# Reading a nanobody interface, side chain by side chain

The target is a BTB domain-containing protein from Panagrolaimus: MKEKSDNCVEIIEFNPEIVEKMIEFCESDDIKEYENCEEDLFKIAHKYEILVLMEFAVEKMAESLSFSNIEARLQIANLYDLKEFKKWCMQFVFRNNIEIEY

The starting binder is a nanobody: QVQLVQSGGGLVQAGGSLRLSCAASVRFFFGQTVGWYRQAPGKQRELVADILGFGGTFYADSGKGRFTISRDNAKNTVYLQMNRLKPEDTAVYYCHAGSLLSSTEDAWGQGTQVTVSS

Predicted structure:
């Protein structure tokens, strides 16, 4: 691991704002502004094994499901073997496919 | 392991209301989702409503607009308020505590009969 001034080498794969939000969560168990960061928050939480942040991020991904992000959310569910989150995503897919019938 | 104790079911006429309660033996932790499911005779258990550990709610179409899920953290209890009940709402209702992250160590309540007479 590099010096603290260069410790971002492992964190370079994440936008500095995501790193800051990870730190915010570790200090306060909350993130005030997480919109559009849910997937990155999950990935950084997974990399550093921050279980509570993973639980926070997966719930925020579930709350913000949309037609524009469902494919990416399913890819995350498959990549990280999130069986319960995948069931949640599939419920969204199913309900939106049958809304046209009734 | 959390234990869930349910209350509040019973017999009610169509159009009436019931509030189901699901009290936990220990404080709900971060990320713990609590949901209400129901199982009518001869049918599969189905989701009715969820409240996520960090506050989001979801409602199945069968009860949307009539049912409200809520959490009282001070009492360690989740409620399902059911209004304008219909005979097709007749079922055994179960609360479930779990997580979207993992299915390990989830818990189910004992079940509460709700019967709606026409």
């Amino acid at each position: 691991m590099k010096e603290k001034s260069d410790n971002c080498v492992e964190i370079i794969e994440f936008n500095p704002e995501i790193v800051e939000k990870m730190i915010e969560f570790c200090e306060s168990d909350d993130i005030k502004e997480y919109e559009n960061c849910e997937e990155d928050l999950f990935k950084i939480a997974h990399k550093y094994e921050i279980l509570v942040l993973m639980e926070f991020a997966v719930e925020k991904m579930a709350e913000s499901l949309s037609f524009s992000n469902i494919e990416a959310r399913l890819q995350i569910a498959n990549l990280y073997d999130l069986k319960e989150f995948k069931k949640w995503c599939m419920q969204f897919v199913f309900r939106n496919n049958i809304e046209i019938e009734y | 392991q959390v234990q869930l104790v349910q209350s509040g079911g019973g017999l009610v006429q169509a159009g009436g209301s019931l509030r189901l309660s699901c009290a936990a033996s220990v404080r709900f932790f971060f990320g713990q989702t609590v949901g209400w499911y129901r199982q009518a005779p001869g049918k599969q258990r189905e989701l009715v409503a969820d409240i996520l550990g960090f506050g989001g709610t979801f409602y199945a179409d069968s009860g949307k607009g009539r049912f409200t899920i809520s959490r009282d953290n001070a009492k360690n209890t989740v409620y399902l308020q059911m209004n304008r009940l219909k005979p097709e709402d007749t079922a055994v209702y179960y609360c479930h505590a779990g997580s979207l992250l993992s299915s390990t160590e989830d818990a189910w309540g004992q079940g509460t009969q709700v019967t709606v007479s026409s």

The site is mostly helical, with oily side chains such as the target's Phe42, Val58 and Trp88 lying among charged ones such as Glu55, Glu59, Glu63 and Arg95. Numbering runs sequentially along each chain, without an antibody scheme.

Structures and outcomes alike come from computation, with nothing measured in a lab. Each candidate carries one or more binder edits and is compared with the template, the best design so far.

## CDR3 and the neighboring loops

Which way does affinity move when CDR3's Leu101 goes to Ile? Downward, by prediction. Leucine lies against the target's Phe42, Met54 and Glu55, whereas isoleucine trades Phe42 for Val58. Branching closer to the backbone probably costs it reach into this hydrophobic patch.

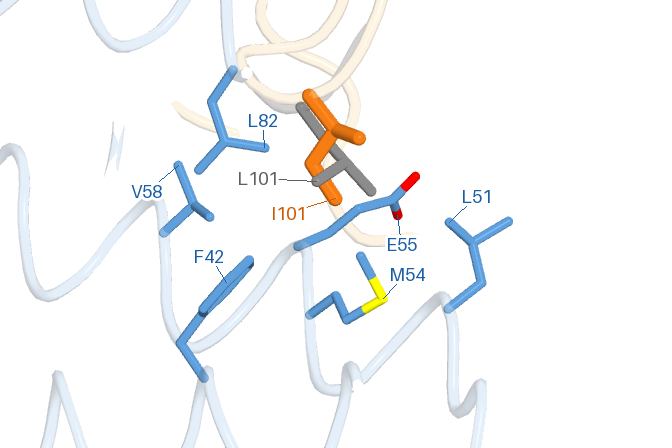
Leu101 to Ile near target Phe42, Met54 and Val58, with the old side chain gray, the new one orange and target residues blue. The close-ups each come from a single predicted structure, whose polar contacts are dashed; the text goes by what most predictions agree on, which may be fewer bonds.

Can you say whether Phe58 to Ser, in CDR2, raises binding? It doesn't; predicted binding falls. The ring rests on the target's Trp88 and Arg95, while serine only grazes Trp88. An indole and an arginine both suit an aromatic partner, which likely explains the loss.

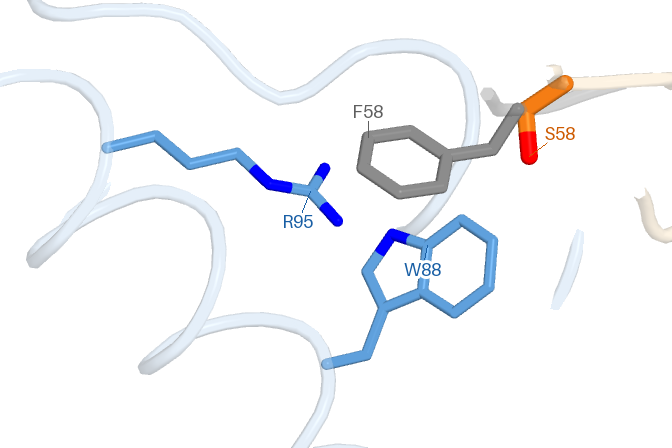
Phe58 to Ser beside target Trp88 and Arg95.

Does Ser99 to Thr, in CDR3, reduce affinity? Yes, in the model it does. Serine brushes the target's Glu84, and threonine brushes Glu55 as well. Such faint contacts leave the drop unexplained.

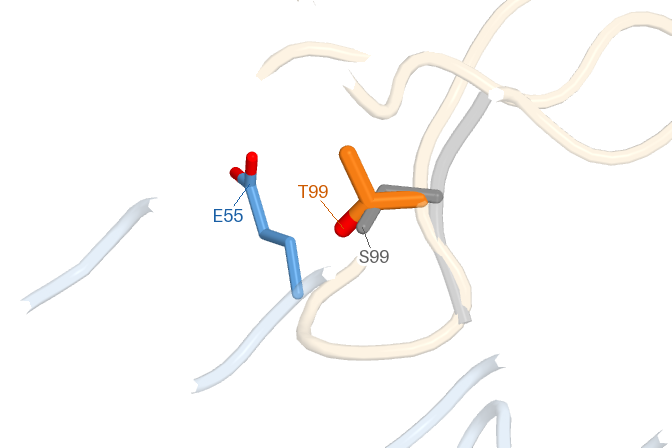
Ser99 to Thr beside target Glu55.

Where does affinity go with Gly31 to Tyr in CDR1, plus Asp50 to Phe and Gly55 to Asp in CDR2? The prediction is downward. Tyr31 settles on the target's Val52, which binder Phe30 leaves, and Phe50 keeps the contact with target Trp88. Asp55 finds no steady partner and may be unwelcome near an acidic helix, but no single edit can be blamed.

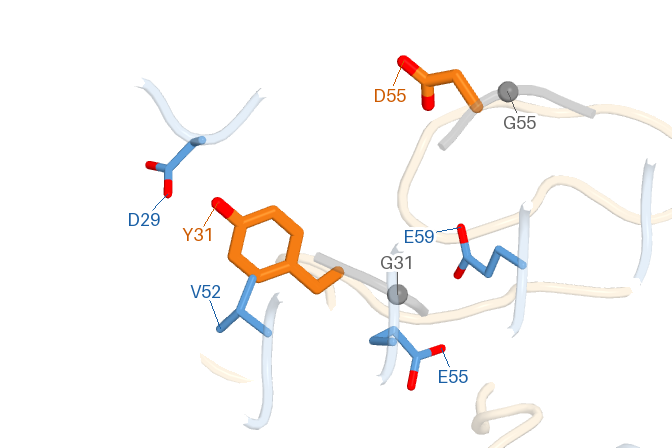
Gly31 to Tyr and Gly55 to Asp, with target Val52, Glu55 and Glu59.

Does Leu100 to Ser, in CDR3, raise binding? It doesn't; computed binding drops sharply. Leucine nestles among the target's Val58, Glu59 and Trp88, and its backbone hydrogen-bonds to that of Phe85. With serine, the model cannot place the binder reliably, suggesting that this leucine is an anchor.

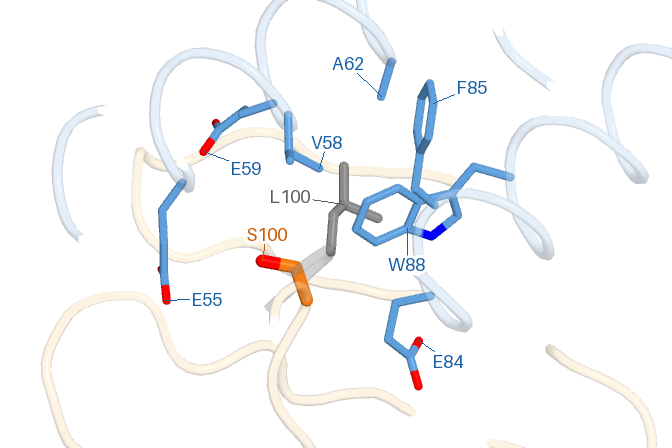
Leu100 to Ser among target Val58, Glu59, Phe85 and Trp88.

Is affinity reduced by Ser103 to Pro, also in CDR3? No, predicted affinity stays about level. Serine leans on the target's Glu84 and proline hardly meets it, so that contact seems to be worth little. The starting design remains the template.

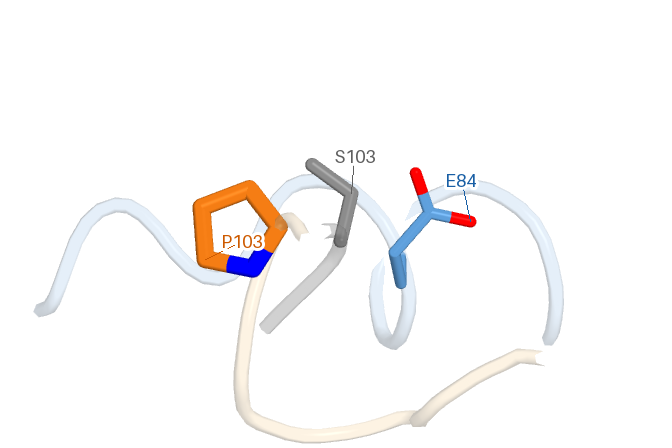
Ser103 to Pro beside target Glu84.

## The three loops and the acidic helix

In which direction do Thr33 to Val in CDR1, Gly56 to Val in CDR2 and Thr104 to Arg in CDR3 move affinity? Upward, the model says, and this candidate becomes the template. The old residues make little or no contact. Now Val33 packs against the target's Trp88, Val56 against Glu63, and Arg104 forms a salt bridge with Glu55. Binder Phe30 also shifts from target Val52 onto Phe25, Glu55 and Phe56. Added packing and a complementary charge are plausible causes, though the credit cannot be divided.

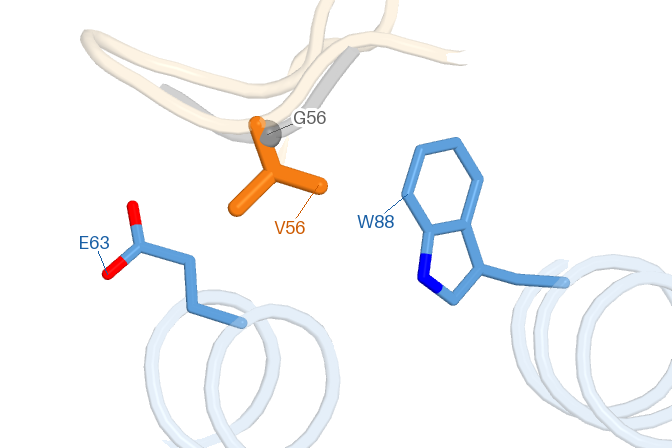
Gly56 to Val near target Glu63 and Trp88, with the old binder laid onto the new pose.

Would you say Leu100 to Glu raises binding? It doesn't; the predicted loss is large. Glutamate abandons the target's Val58 and Trp88 to hydrogen-bond with the backbone of Lys83, Glu84 and Phe85, and the whole pose shifts. New polar bonds apparently cannot repay the loss of hydrophobic packing.

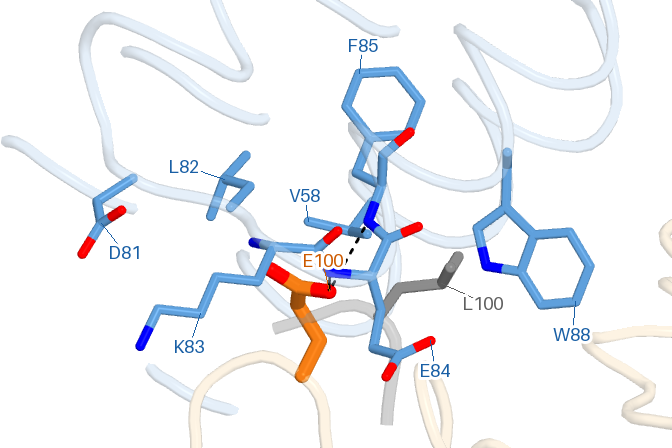
Leu100 to Glu, with target Val58, Lys83, Glu84, Phe85 and Trp88.

Do Gly31 to Leu, Gly53 to Ser and Leu101 to Pro together reduce affinity? Yes, steeply, by prediction. In the template, Gly31 bonds through its backbone to the target's Glu59, Gly53 skims that residue, and Leu101 touches Phe42, Met54, Glu55, Val58 and Leu82. The candidate has no trustworthy pose, so we cannot tell which change does the damage.

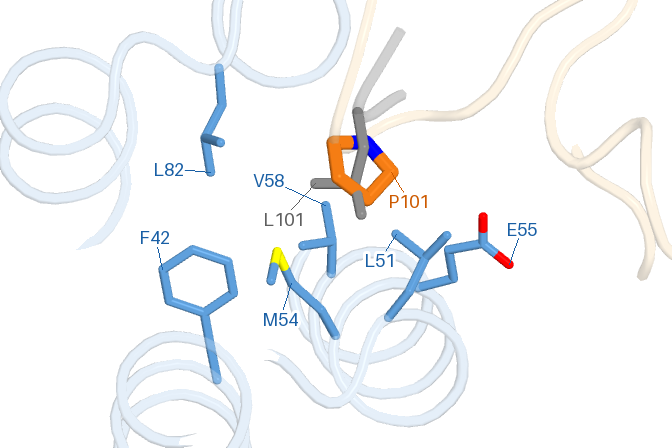
Leu101 to Pro near target Phe42, Met54, Val58 and Leu82.

## The tip of CDR2 and the flank of CDR3

Which way does Phe54 to Ser take affinity? Upward in the model, giving us a new template. By now the ring only brushes the target's Glu63, whereas serine packs against it and forms a hydrogen bond. Binder Phe30 also regains target Val52. A small residue seems to suit this acidic spot better than an underused ring.

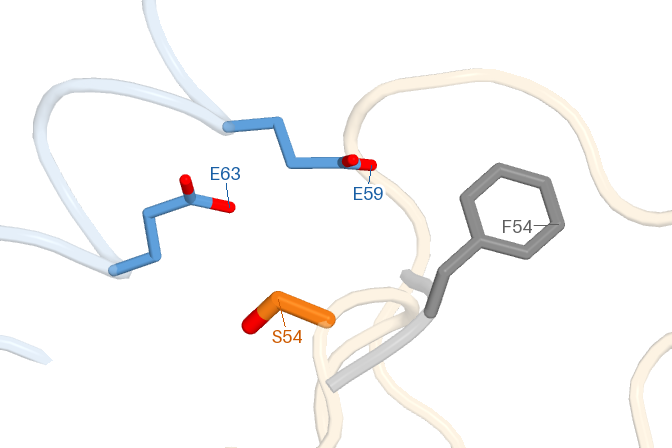
Phe54 to Ser beside target Glu59 and Glu63.

On this template, does Ser103 to Pro raise binding? It doesn't; predicted binding declines. Ser103 now hydrogen-bonds to the target's Glu55, while proline holds no steady contact, and binder Phe30 and Leu101 lose some packing. The same edit was neutral earlier, probably because serine had no such bond to lose.

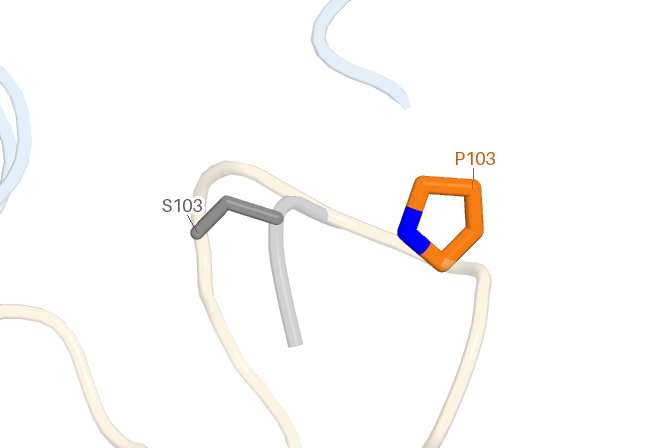
Ser103 to Pro, with the old binder laid onto the new pose and no target residue close enough to draw.

Does Gly53 to Tyr reduce affinity? No, the computed result is much the same, and the template stays. Glycine has no steady contact, and tyrosine merely grazes the target's Glu59. Binder Ser54 switches its bonding from target Glu63 to Glu59, and Phe30 exchanges partners, so gains and losses may cancel.

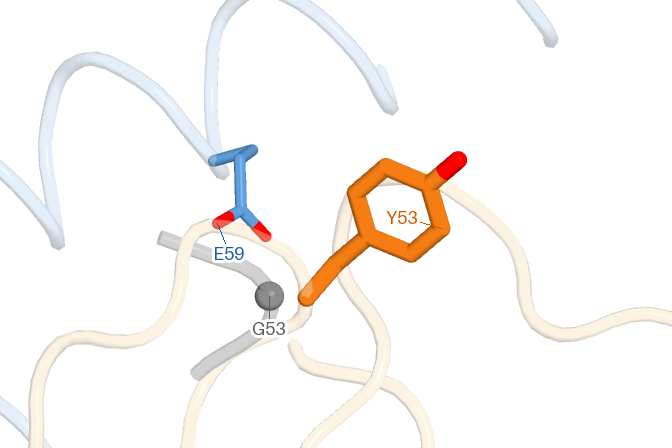
Gly53 to Tyr beside target Glu59.

Where does affinity move with Ser54 to Gly? Upward, by prediction, and the edit enters the template. Glycine keeps a hydrogen bond to the target's Glu63, using its backbone. Farther along, target Arg95 swaps a bond to the backbone of binder Thr57 for one to Tyr59 and gains a salt bridge with framework Asp61, although binder Lys64 brings a like charge near. Glycine's flexibility may let the loop seat better.

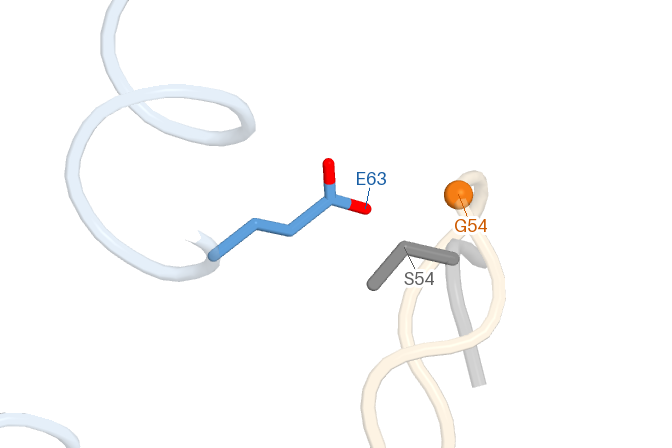
Ser54 to Gly beside target Glu63.

## CDR1 and the hydrophobic center

Can you tell whether Phe30 to His, Val33 to Tyr and Leu101 to Pro raise binding? They don't; modelled binding weakens. His30 gives up the target's Phe25 and Val52 while bonding to Glu59, and Tyr33 leaves Trp88 to bond with Glu84. Pro101 loses target Phe42, Met54 and Leu82. Taken together, the edits appear to trade valuable nonpolar contact for less useful hydrogen bonds.

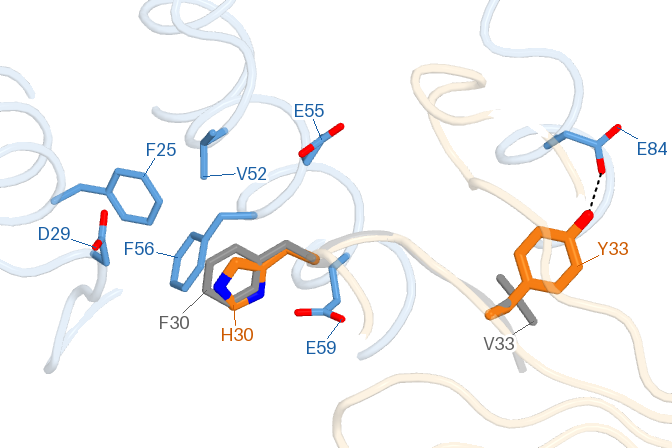
Phe30 to His and Val33 to Tyr, with target Phe25, Val52, Glu59 and Glu84.

Do Ser99 to Thr, Leu100 to Pro and Leu101 to Ile reduce affinity? Yes, the predicted fall is severe. Position 99 still just skims the target's Glu84, but Pro100 loses Val58, Trp88 and the backbone bond to Phe85. Ile101 is left with target Leu51 and Glu55, and the links to Arg95 break. Stripping both leucines is the likely problem, though the edits are not separated here.

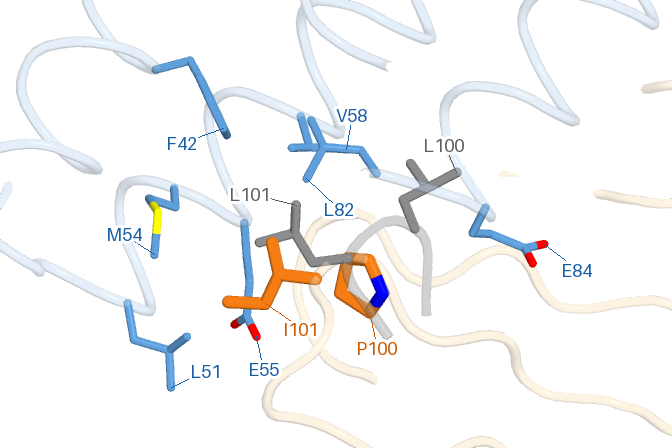
Leu101 to Ile and Leu100 to Pro, with target Phe42, Leu51, Glu55 and Val58.

Which direction does affinity take with Gly31 to Phe alone? Far downward, in the model. Glycine's backbone bond to the target's Glu59 disappears, and the ring finds no lasting partner. Binder Phe30 also comes off target Phe25, Val52 and Glu55. Bulk here probably disturbs the seating of CDR1, as the earlier candidates with tyrosine and leucine also suggest.

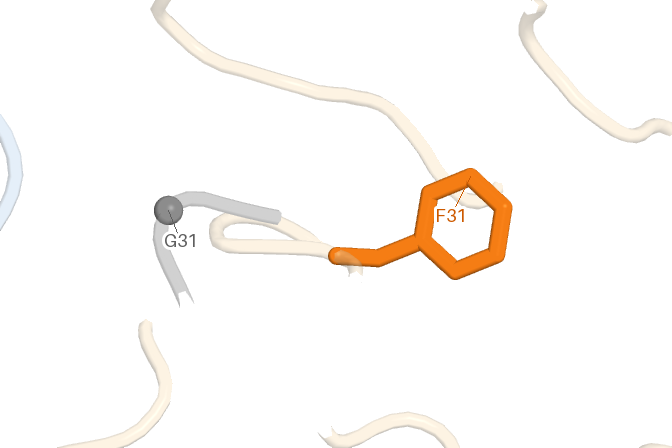
Gly31 to Phe, with the old binder laid onto the new pose and no target residue near enough to show.

## The charged rim and the Trp88 face

Is binding raised by Tyr59 to Trp in CDR2, with Ser103 to Lys and Arg104 to Phe? It isn't; it is predicted to fall. Trp59 keeps the backbone bond to the target's Arg95. But the hydrogen bond and salt bridge to target Glu55 both vanish, Lys103 sits near the like charge of target Lys87, and Phe104 has no steady contact. Poorer charge matching is a reasonable reading of the combined result.

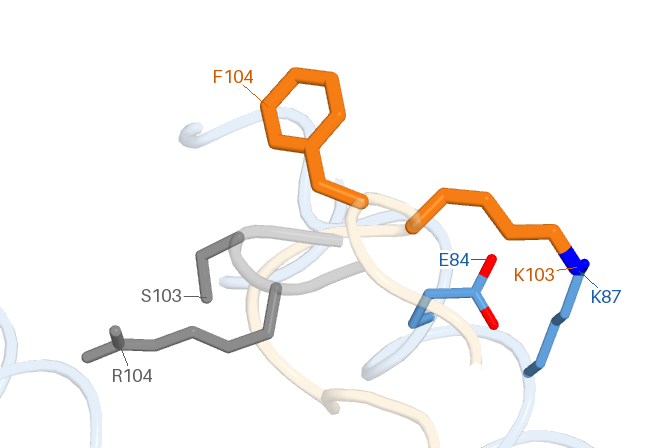
Ser103 to Lys and Arg104 to Phe near target Glu84 and Lys87, with the old binder laid onto the new pose.

Do Phe29 to Met in CDR1, Val56 to Leu and Leu100 to His reduce affinity? Yes, greatly, by prediction. Position 29 is marginal before and after, and position 56 moves from the target's Glu63 to Trp88. His100 retains target Val58 and a bond to the Phe85 backbone but loses Trp88, while CDR1 sheds contacts. This fits a need for leucine at 100 without isolating it.

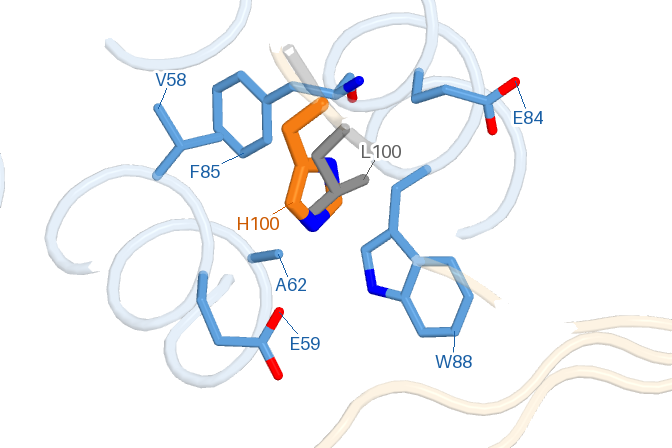
Leu100 to His among target Val58, Phe85 and Trp88.

What happens to affinity with Gly31 to Arg, Phe58 to Glu and Leu100 to Tyr? It is predicted to plunge. The original residues engage the target's Glu59, Trp88, Gln91, Val58 and Phe85 between them, and the candidate yields no dependable pose. Each position has already proved sensitive to a lone edit, so any of them could contribute.

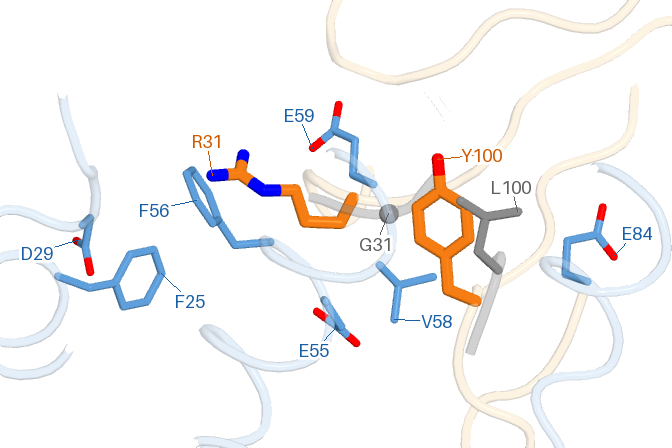
Leu100 to Tyr and Gly31 to Arg, with target Glu55, Val58 and Glu59.

## What the target wants

The best design carries Thr33 to Val, Phe54 to Gly, Gly56 to Val and Thr104 to Arg. It has a confidently modelled interface and is predicted to bind far better than the start.

Its sequence is: QVQLVQSGGGLVQAGGSLRLSCAASVRFFFGQVVGWYRQAPGKQRELVADILGGGVTFYADSGKGRFTISRDNAKNTVYLQMNRLKPEDTAVYYCHAGSLLSSREDAWGQGTQVTVSS

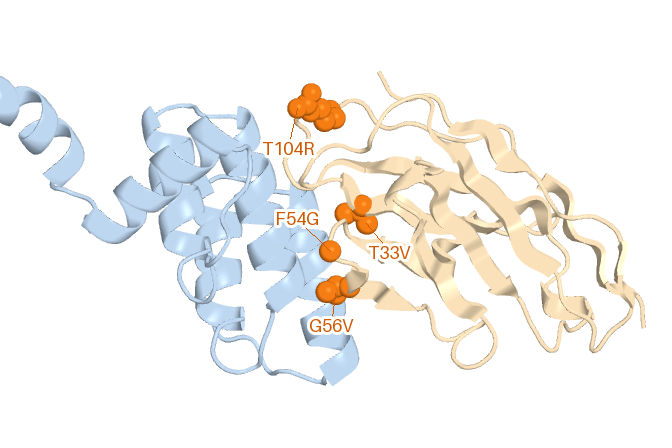
The final complex, with the target pale blue, the binder pale orange and side chains that differ from the start as orange spheres.

The predictions favor a hydrophobic center, with binder Leu100 against the target's Val58 and Trp88, and Leu101 reaching Phe42, Met54 and Leu82. They favor an aromatic ring at binder position 58, joining Val33 and Leu52 around target Trp88. Binder Phe30 covers the patch at target Phe25, Val52 and Phe56, though it is never edited alone.

Along the acidic helix, they favor glycines at binder positions 31 and 54, whose backbones bond to target Glu59 and Glu63, with Val56 packing beside the latter. At the rim, binder Ser103 and Arg104 pair with target Glu55, and Asp61 with target Arg95.

The predictions argue against replacing either CDR3 leucine, adding bulk at 31, shrinking Phe58 to serine, putting threonine at 99 or giving up the partners of target Glu55. Above all, they discourage buying new hydrogen bonds at the cost of hydrophobic packing.